An antibody approaching this site had a mixed surface to deal with. The target, an Mrr-like N-terminal domain from a Hyphomicrobiales restriction system protein, presented exposed aromatic rings on a helix, surrounded by arginines, lysines and some glutamates. Covering rings like these means displacing water from their charged neighbors, which then need other partners.

Target sequence: MPIASRATYCRWVQNALTALGPSTPKTVYDWIRKNEAVPAADLSGLTSDGENLFEKEVRFARWQLRQEGTIISPKRGIWVLK

Starting antibody Fv: VH: QVQLQQSGAELVKPGASVKLSCKASGYTFTSRYMYWVKQRPGQGLEWIGEINLGSGKTNFNEKFKSKATLTVDKSSSTAYMQLSSLTSEDSAVYYCTRIWPTSYWGQGTLVTVSA VL: DIQMTQSPASLSVSVGETVTITCRASENIDFDLAWYQQKQGKSPQLLVYAASFLADGVPSRFSGSGSGTQYSLKINSLQSEDFGSYYCQHEWGPDSTFGGGTKLEIK

Predicted starting complex, target first:
Amino acid sequence: MPIASRATYCRWVQNALTALGPSTPKTVYDWIRKNEAVPAADLSGLTSDGENLFEKEVRFARWQLRQEGTIISPKRGIWVLK
Amino acid sequence: QVQLQQSGAELVKPGASVKLSCKASGYTFTSRYMYWVKQRPGQGLEWIGEINLGSGKTNFNEKFKSKATLTVDKSSSTAYMQLSSLTSEDSAVYYCTRIWPTSYWGQGTLVTVSA
Amino acid sequence: DIQMTQSPASLSVSVGETVTITCRASENIDFDLAWYQQKQGKSPQLLVYAASFLADGVPSRFSGSGSGTQYSLKINSLQSEDFGSYYCQHEWGPDSTFGGGTKLEIK
């Protein structure tokens, strides 16, 4: 479980896309790492499957924001604020 | 509390059109997507498309782009799907659904296309 | 379009067994995958979203896993209320596709 909430991850994704415009997942991850106060445990953590905890939670936040209509993917691998 | 109430069963002739409705109650009709899903008898699920309940923007499975038209009436909290140029392949149950933050599905509307 | 290949198409199992259903995407979908359950005569219900997160009210005997193009739904200690059909769905990009489904029957 990450220390930061899902709402916080959603805010971080929105902040990143506001600053960057259309972006790949990697670009969003890197921006959030650099510009947001991400807990150290989230950054270094692994899921039970051995996946990068922080990146998985960012992708989950993106999934939620897409369902809420806040972001879109006009091309595969590109995230855009609507 | 949240309910998606779909319109009743339709028996229609080939070549006609039908307009199905999905009325939401118990929540704010917001900028969330509503999906429409087709299921022919004994068959799996097919995603038809989606409509943003706030903006009216749509996305479609390419297979259904010329078959289905999605609209929304925010004042009545009702989403609509019109199916055109009906054939026997269109005979199915059609669902409306909103899956986030909690999954709600309509009860389904049976459309039967018969000469 | 991204094709979703679901296997097996059907399974006969006994109560108490552990089952795994798989879903393969024709290209990377980066965890953008959901699982649904449809009991006979009923509307489908969301089980898992974002590959591994259980929807509200879903028993902990269900779990989702996977990454890239390969995803699985696991049901530990199958209960009689778990039979029915299971579907995966991707939402990677502007469109979406369901898998062909897996019918889970009680032996």

Numbering runs sequentially along each chain rather than by an antibody scheme. All structures and binding outcomes here were computed, so they are predictions and not measurements. Each trial was compared with the best design so far, called the reference, which was initially the starting Fv.

Trial 1 combined light-chain Asp32→Thr and Pro94→Leu. Asp32, in CDR-L1, formed a salt bridge with target Arg62 and a hydrogen bond to Trp63, while Pro94, in CDR-L3, only grazed target Arg66, Ser73 and Pro74. For this pair, the model expected binding to fall, and neither change was kept. The variant had no reliable pose. Losing the charge opposite Arg62 was a plausible cause, but replacing proline could also have loosened its loop.

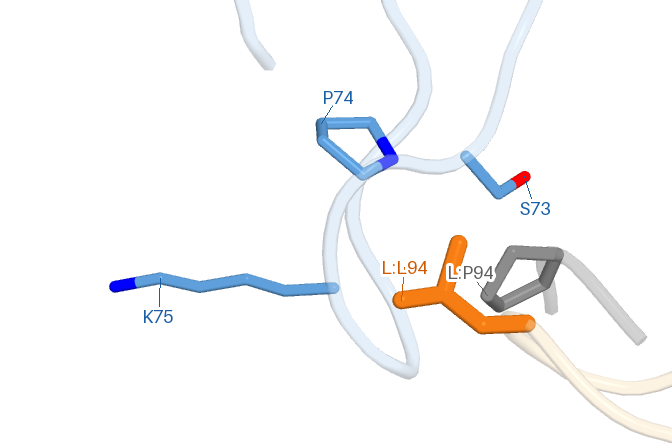
Light-chain Pro94→Leu near target Ser73, Pro74 and Lys75, with the old side chain gray, the new one orange and target residues blue, as in all close-ups. Throughout, dashed lines are the polar contacts of just the one model drawn; the text follows the consensus of the predictions, so the two can differ.

Trial 2 made light-chain Ser96→Trp, at a CDR-L3 position with no consistent target contact. Swapping in tryptophan was predicted to leave the antibody about as good a binder, and the reference stood. The pose was uncertain, so there was no telling whether the ring had found a partner.

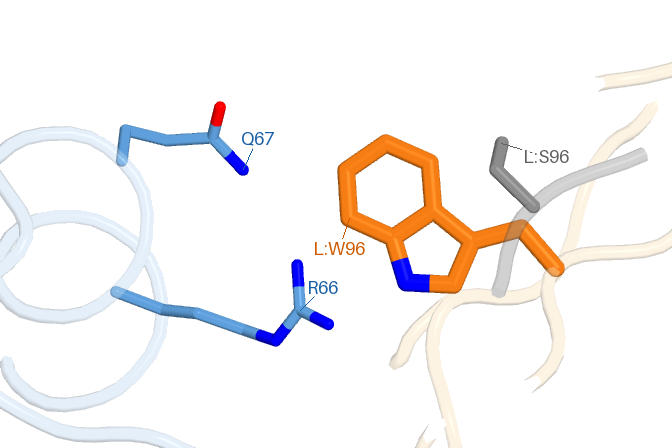
Light-chain Ser96→Trp with target Arg66 and Gln67.

Trial 3 paired heavy-chain Tyr33→Phe and Tyr35→Ala in CDR-H1. Tyr33 rested against target Gly69, and Tyr35 hydrogen-bonded to target Gln67. Under these changes, the predicted affinity moved downward, and both were dropped. No dependable pose emerged. The pair removed both hydroxyls and a whole ring, so lost polar contact or lost packing could have been responsible.

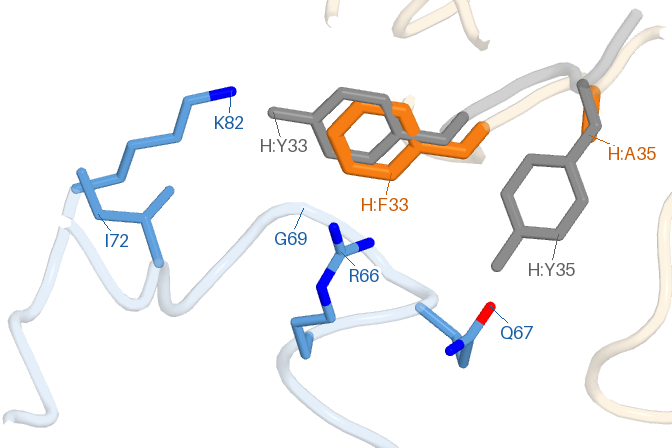
Heavy-chain Tyr33→Phe and Tyr35→Ala among target Arg66, Gln67, Gly69, Ile72 and Lys82.

Trial 4 changed only heavy-chain Tyr35→Val, again replacing the hydrogen-bond partner of target Gln67. With valine installed, the antibody was modeled as a roughly equivalent binder, and the reference stayed. Valine made no lasting target contact, so that hydrogen bond looked dispensable. The previous loss may have come from Phe33, from alanine being too small, or from their combination.

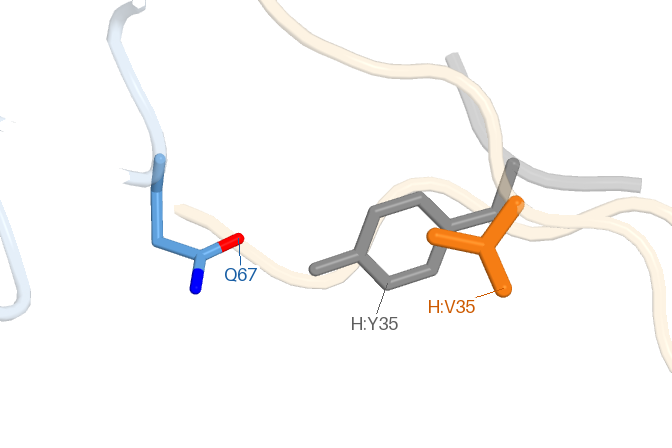
Heavy-chain Tyr35→Val with target Gln67.

Trial 5 tested light-chain Asp32→Gly alone, at the residue that engaged target Arg62 and Trp63. For glycine, the model expected binding to fall, so aspartate stayed. The variant could not be placed with confidence. As in trial 1, the carboxylate was gone, which suggested that it mattered, although glycine could also have made the loop more flexible.

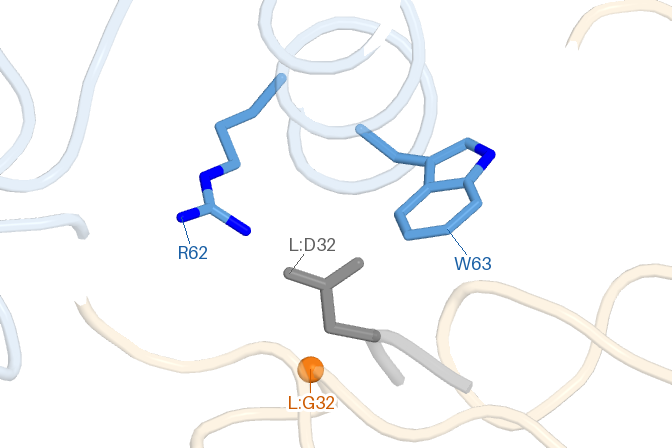
Light-chain Asp32→Gly with target Arg62 and Trp63.

Trial 6 brought together light-chain Glu91→Arg and Gly93→Thr in CDR-L3. Glu91 hydrogen-bonded to target Trp63 and Gln67, and Gly93 lay just within reach of target Arg66 and Ser73. Swapping in both was predicted to leave a weaker binder, and they were discarded. Without a trustworthy pose, I could only infer that reversing a charge near an arginine-rich surface, or crowding a glycine position, had been costly.

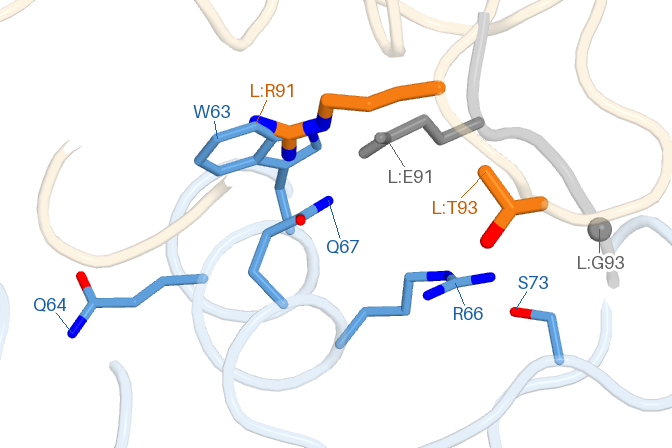
Light-chain Glu91→Arg and Gly93→Thr, laid onto the reference pose, with target Trp63, Gln64, Arg66, Gln67 and Ser73.

Trial 7 combined light-chain Phe31→Glu with Asp32→Gly. Phe31 lay against target Glu51 and Arg59, and Asp32 bonded to target Arg62 and Trp63. Under this pair, the computed affinity moved downward, leaving the reference in place. The pose was unresolved. Gly32 had already been unfavorable alone, so this said little about Glu31 beyond its failure to compensate.

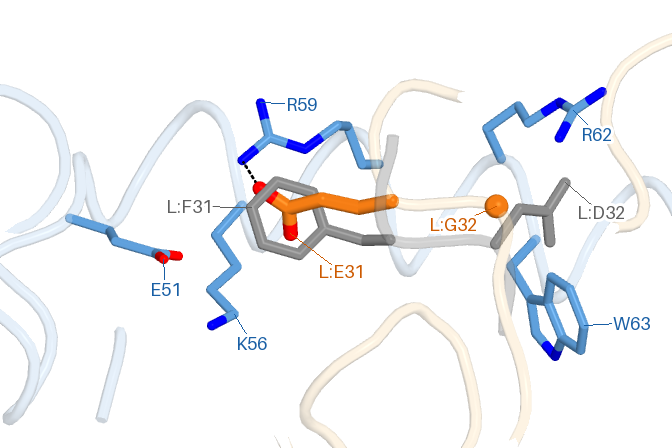
Light-chain Phe31→Glu and Asp32→Gly with target Glu51, Lys56, Arg59, Arg62 and Trp63.

Trial 8 made heavy-chain Trp100→Arg and light-chain Glu91→Thr. Trp100, in CDR-H3, covered target Trp63, Gln64, Gln67 and Glu68 and hydrogen-bonded to Glu68, while Glu91 bonded to target Trp63 and Gln67. With both installed, the antibody was predicted to be an inferior binder, and neither was retained. There was no convincing pose. Both changes removed partners of the same stretch of helix, and their effects could not be separated.

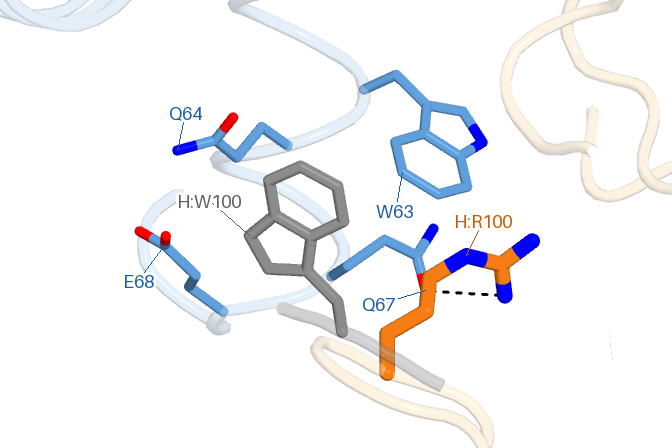
Heavy-chain Trp100→Arg with target Trp63, Gln64, Gln67 and Glu68.

Trial 9 paired light-chain Leu33→Ile and Ser52→Asp. Leu33, in CDR-L1, had no regular target contact, and Ser52, in CDR-L2, hydrogen-bonded to target Lys56. For these changes, the model expected binding to rise sharply, and the variant became the reference.

Asp52 formed salt bridges with target Lys56 and Arg59, despite sitting near the like-charged Glu51, and Ile33 brushed target Trp63. Light-chain Asp30 gained a salt bridge and a backbone hydrogen bond with target Arg62, and light-chain Glu91 settled against Trp63. Meanwhile, heavy-chain Glu50 lost its salt bridge to target Arg66, and heavy-chain Trp100 let go of target Glu68. A carboxylate between basic side chains was an attractive explanation, but Ile33 might have helped reposition its loop, and neither change was tested alone.

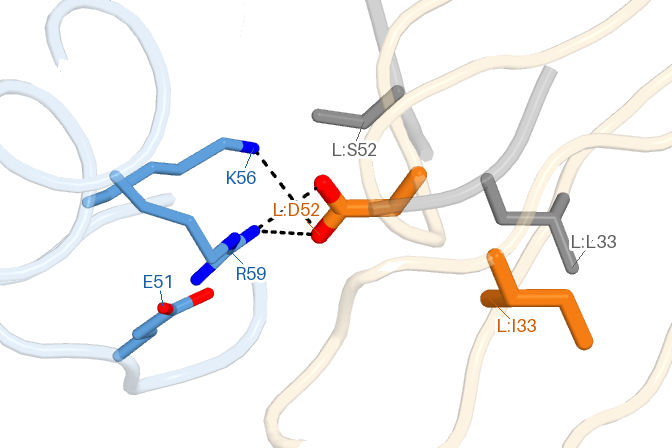
Light-chain Ser52→Asp and Leu33→Ile with target Glu51, Lys56 and Arg59.

Trial 10 made heavy-chain Trp100→Phe. In this reference, the indole spanned target Phe60, Trp63, Gln64 and Gln67. Swapping in phenylalanine was predicted to leave a much weaker binder, so tryptophan stayed. The smaller ring kept the other contacts but no longer reached Phe60. Together with the arginine variant, this suggested that the position needed the broad, flat surface of an indole.

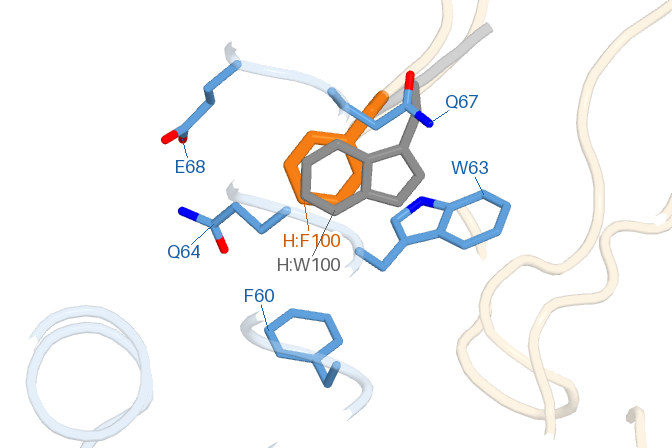
Heavy-chain Trp100→Phe with target Phe60, Trp63, Gln64, Gln67 and Glu68.

Trial 11 tested light-chain Phe31→Lys, where the ring now leaned on target Arg59. Under this change, the predicted affinity moved upward, and the variant became the reference.

Lys31 formed a salt bridge with target Glu51 and still lay along Arg59, despite their like charges. Lysine probably suited the spot because its methylenes preserved packing while its amine reached the acid, which also lay near light-chain Asp52. Elsewhere, heavy-chain Tyr33 and Ile99 gained packing on target Gly69 and Trp63, respectively. Light-chain Gly93 switched its backbone hydrogen bond from target Arg66 to Arg76, and light-chain Glu91 lost its hydrogen bonds to target Arg66 and Gln67.

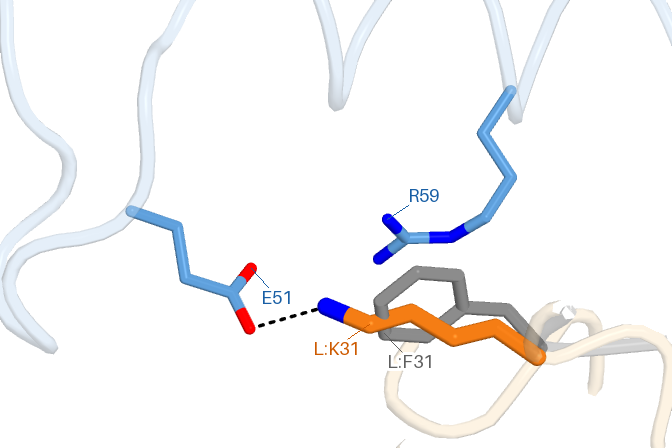
Light-chain Phe31→Lys with target Glu51 and Arg59.

Trial 12 made light-chain Phe53→Leu, at a CDR-L2 ring that sat against target Lys56 and Phe60. With leucine installed, the antibody was modeled as an inferior binder, and the change was dropped. Leucine touched the same residues. Light-chain Asp52 moved against target Lys56 and away from Glu51, while light-chain Ala50 lost contact with target Trp63. These shifts did not clearly explain the loss, though a flat ring may have fitted Phe60 better.

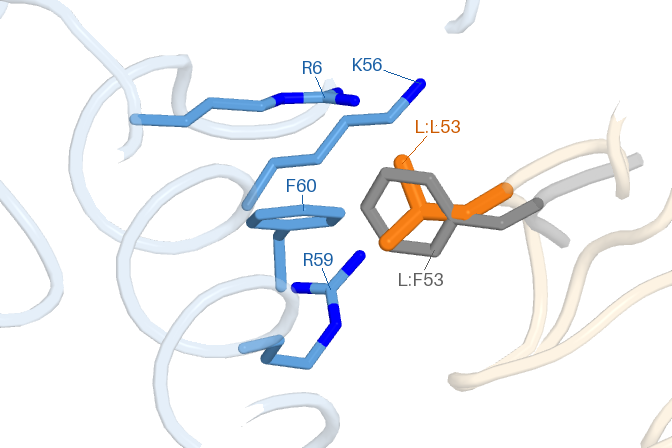
Light-chain Phe53→Leu with target Arg6, Lys56, Arg59 and Phe60.

Trial 13 combined heavy-chain Ser55→Asn and light-chain Asp30→Gly. Ser55, in CDR-H2, skimmed target Lys82, and Asp30, in CDR-L1, by now only lightly touched target Pro25, Arg59 and Arg62. For this pair, the model expected binding to fall, and the reference stood. Asn55 remained marginal at Lys82, and Gly30 just reached Arg59. Heavy-chain Arg32 lost its salt bridge to target Glu68, light-chain Trp92 left target Pro25, and light-chain Gly93 lost its backbone bond to target Arg76, suggesting a wider shift in fit.

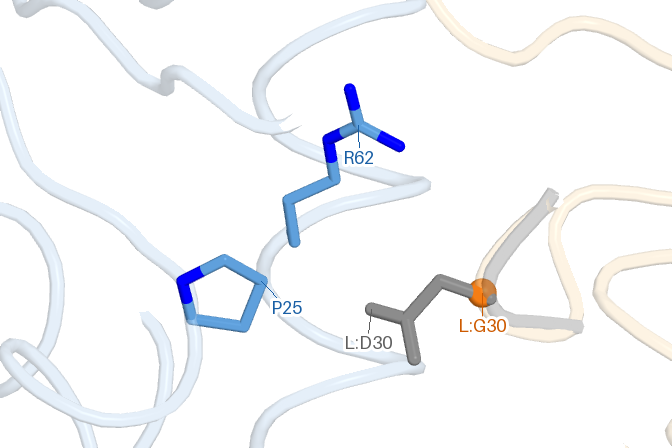
Light-chain Asp30→Gly with target Pro25 and Arg62.

Trial 14 isolated heavy-chain Ser55→Asn, at the fringe contact with target Lys82. Swapping in asparagine was predicted to leave an about equally good binder, and it was not adopted. The Lys82 contact stayed faint, and heavy-chain Ile99 slipped off target Trp63 without evident cost. This pointed to Gly30 as the likelier liability in trial 13.

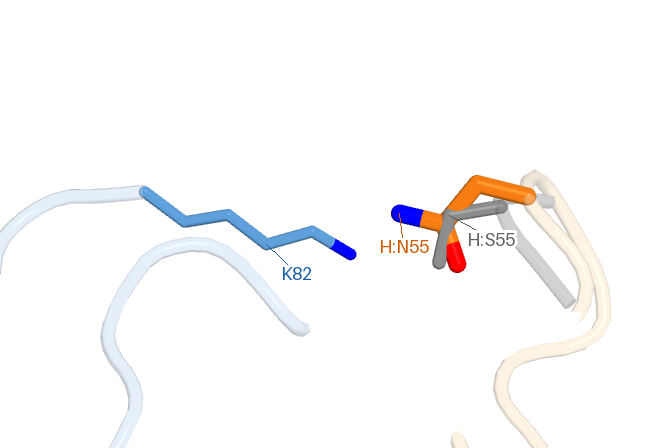
Heavy-chain Ser55→Asn with target Lys82.

Trial 15 paired heavy-chain Ser55→Glu with light-chain Asp30→Tyr, replacing the light contacts with target Lys82 and with Pro25, Arg59 and Arg62, respectively. Under these changes, the computed affinity moved downward, and both were discarded. Glu55 rested against Lys82 without a salt bridge, Tyr30 merely grazed Arg59, and heavy-chain Ile99 again left target Trp63. Both replacements of Asp30 had removed a negative charge near arginines, a plausible common cause, though Glu55 was never tested alone.

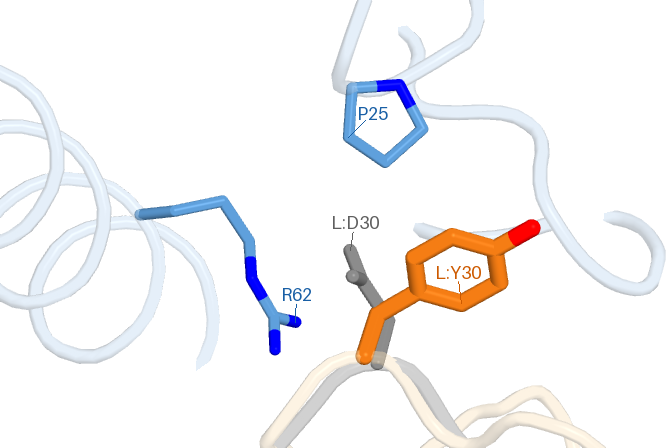
Light-chain Asp30→Tyr with target Pro25 and Arg62.

Trial 16 made light-chain Asp32→Lys, at the salt bridge to target Arg62. With lysine installed, the antibody was predicted to be a far inferior binder, so aspartate remained. Lys32 lay against Arg62, presumably turning attraction into repulsion, and unlike Lys31 it found no acidic partner. Light-chain Ala34 gained contact with target Trp63, but heavy-chain Ile99 lost it. Heavy-chain Arg32 also lost its salt bridge to target Glu68, and light-chain Trp92 its backbone bond to target Arg76.

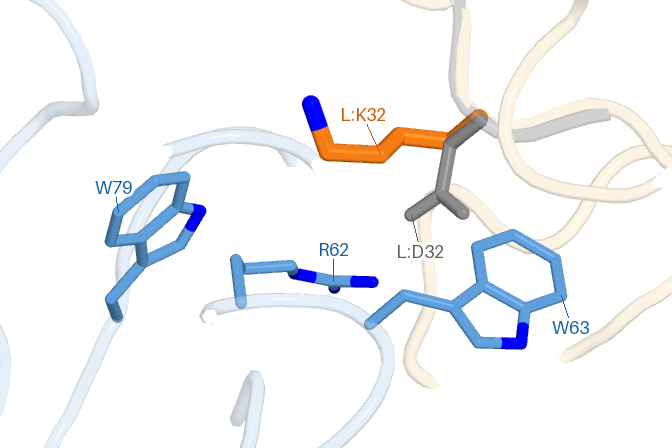
Light-chain Asp32→Lys with target Arg62, Trp63 and Trp79.

Trial 17 tested light-chain Gly93→Arg, where glycine made a backbone hydrogen bond with target Arg76. For arginine, the model expected binding to hold roughly steady, and the reference was kept. Arg93 sat near the like-charged target Arg66, heavy-chain Tyr33 left target Gly69, and light-chain Asp32 lost its salt bridge to target Arg62. The contacts did not explain why this was tolerated, and they cautioned against crediting Asp32's value to that bridge alone.

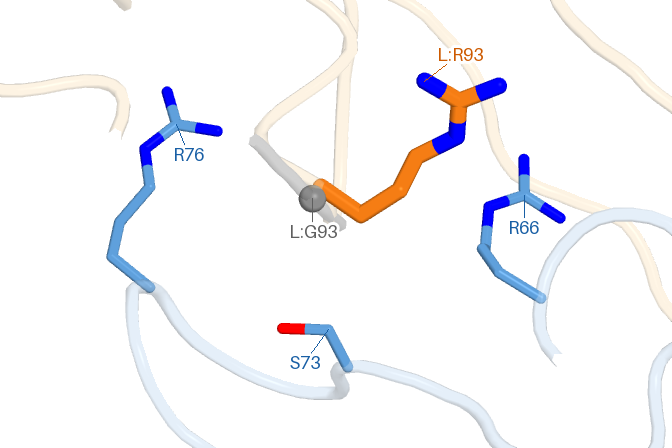
Light-chain Gly93→Arg with target Arg66, Ser73 and Arg76.

The best design overall came from trial 11 and carried light-chain Phe31→Lys, Leu33→Ile and Ser52→Asp. It was predicted to bind far better than the start, with a confidently modeled interface.

Final Fv: VH: QVQLQQSGAELVKPGASVKLSCKASGYTFTSRYMYWVKQRPGQGLEWIGEINLGSGKTNFNEKFKSKATLTVDKSSSTAYMQLSSLTSEDSAVYYCTRIWPTSYWGQGTLVTVSA VL: DIQMTQSPASLSVSVGETVTITCRASENIDKDIAWYQQKQGKSPQLLVYAADFLADGVPSRFSGSGSGTQYSLKINSLQSEDFGSYYCQHEWGPDSTFGGGTKLEIK

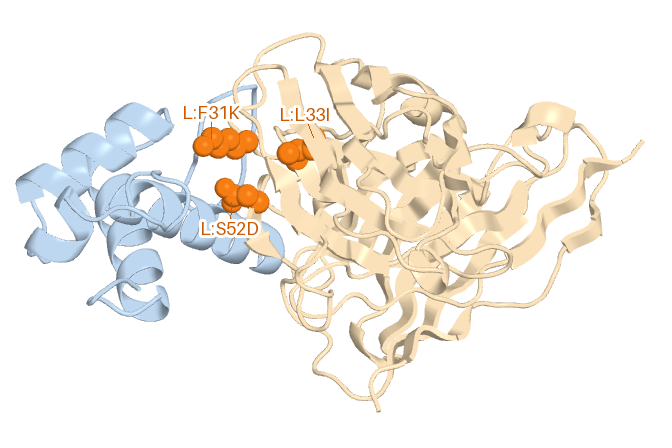
The whole final complex, with the target pale blue, the antibody pale orange and side chains that differ from the start as orange spheres.

The predictions favored a binder that covered the target's Phe60 and Trp63 with large rings, particularly tryptophan at heavy-chain 100 and phenylalanine at light-chain 53, supported by heavy-chain Ile99 and light-chain Tyr49. Around that core, they favored charges matched to individual neighbors: light-chain Asp32 facing target Arg62, Lys31 reaching target Glu51, and Asp52, introduced together with Ile33, between target Lys56 and Arg59. Light-chain Asp30 also seemed worth keeping despite its faint contacts. Further out, light-chain Trp92, Gly93 and Asp95 engaged target Arg76, and heavy-chain Arg32 and Glu50 paired with target Glu68 and Arg66, though the need for these contacts was not established.

Heavy-chain 35 and 55 and light-chain 93 and 96 each tolerated a substitution without predicted gain. The changes to avoid, by these predictions, were shrinking the rings over Phe60, stripping acids from the light-chain loop facing Arg62, and especially placing a positive charge against that arginine.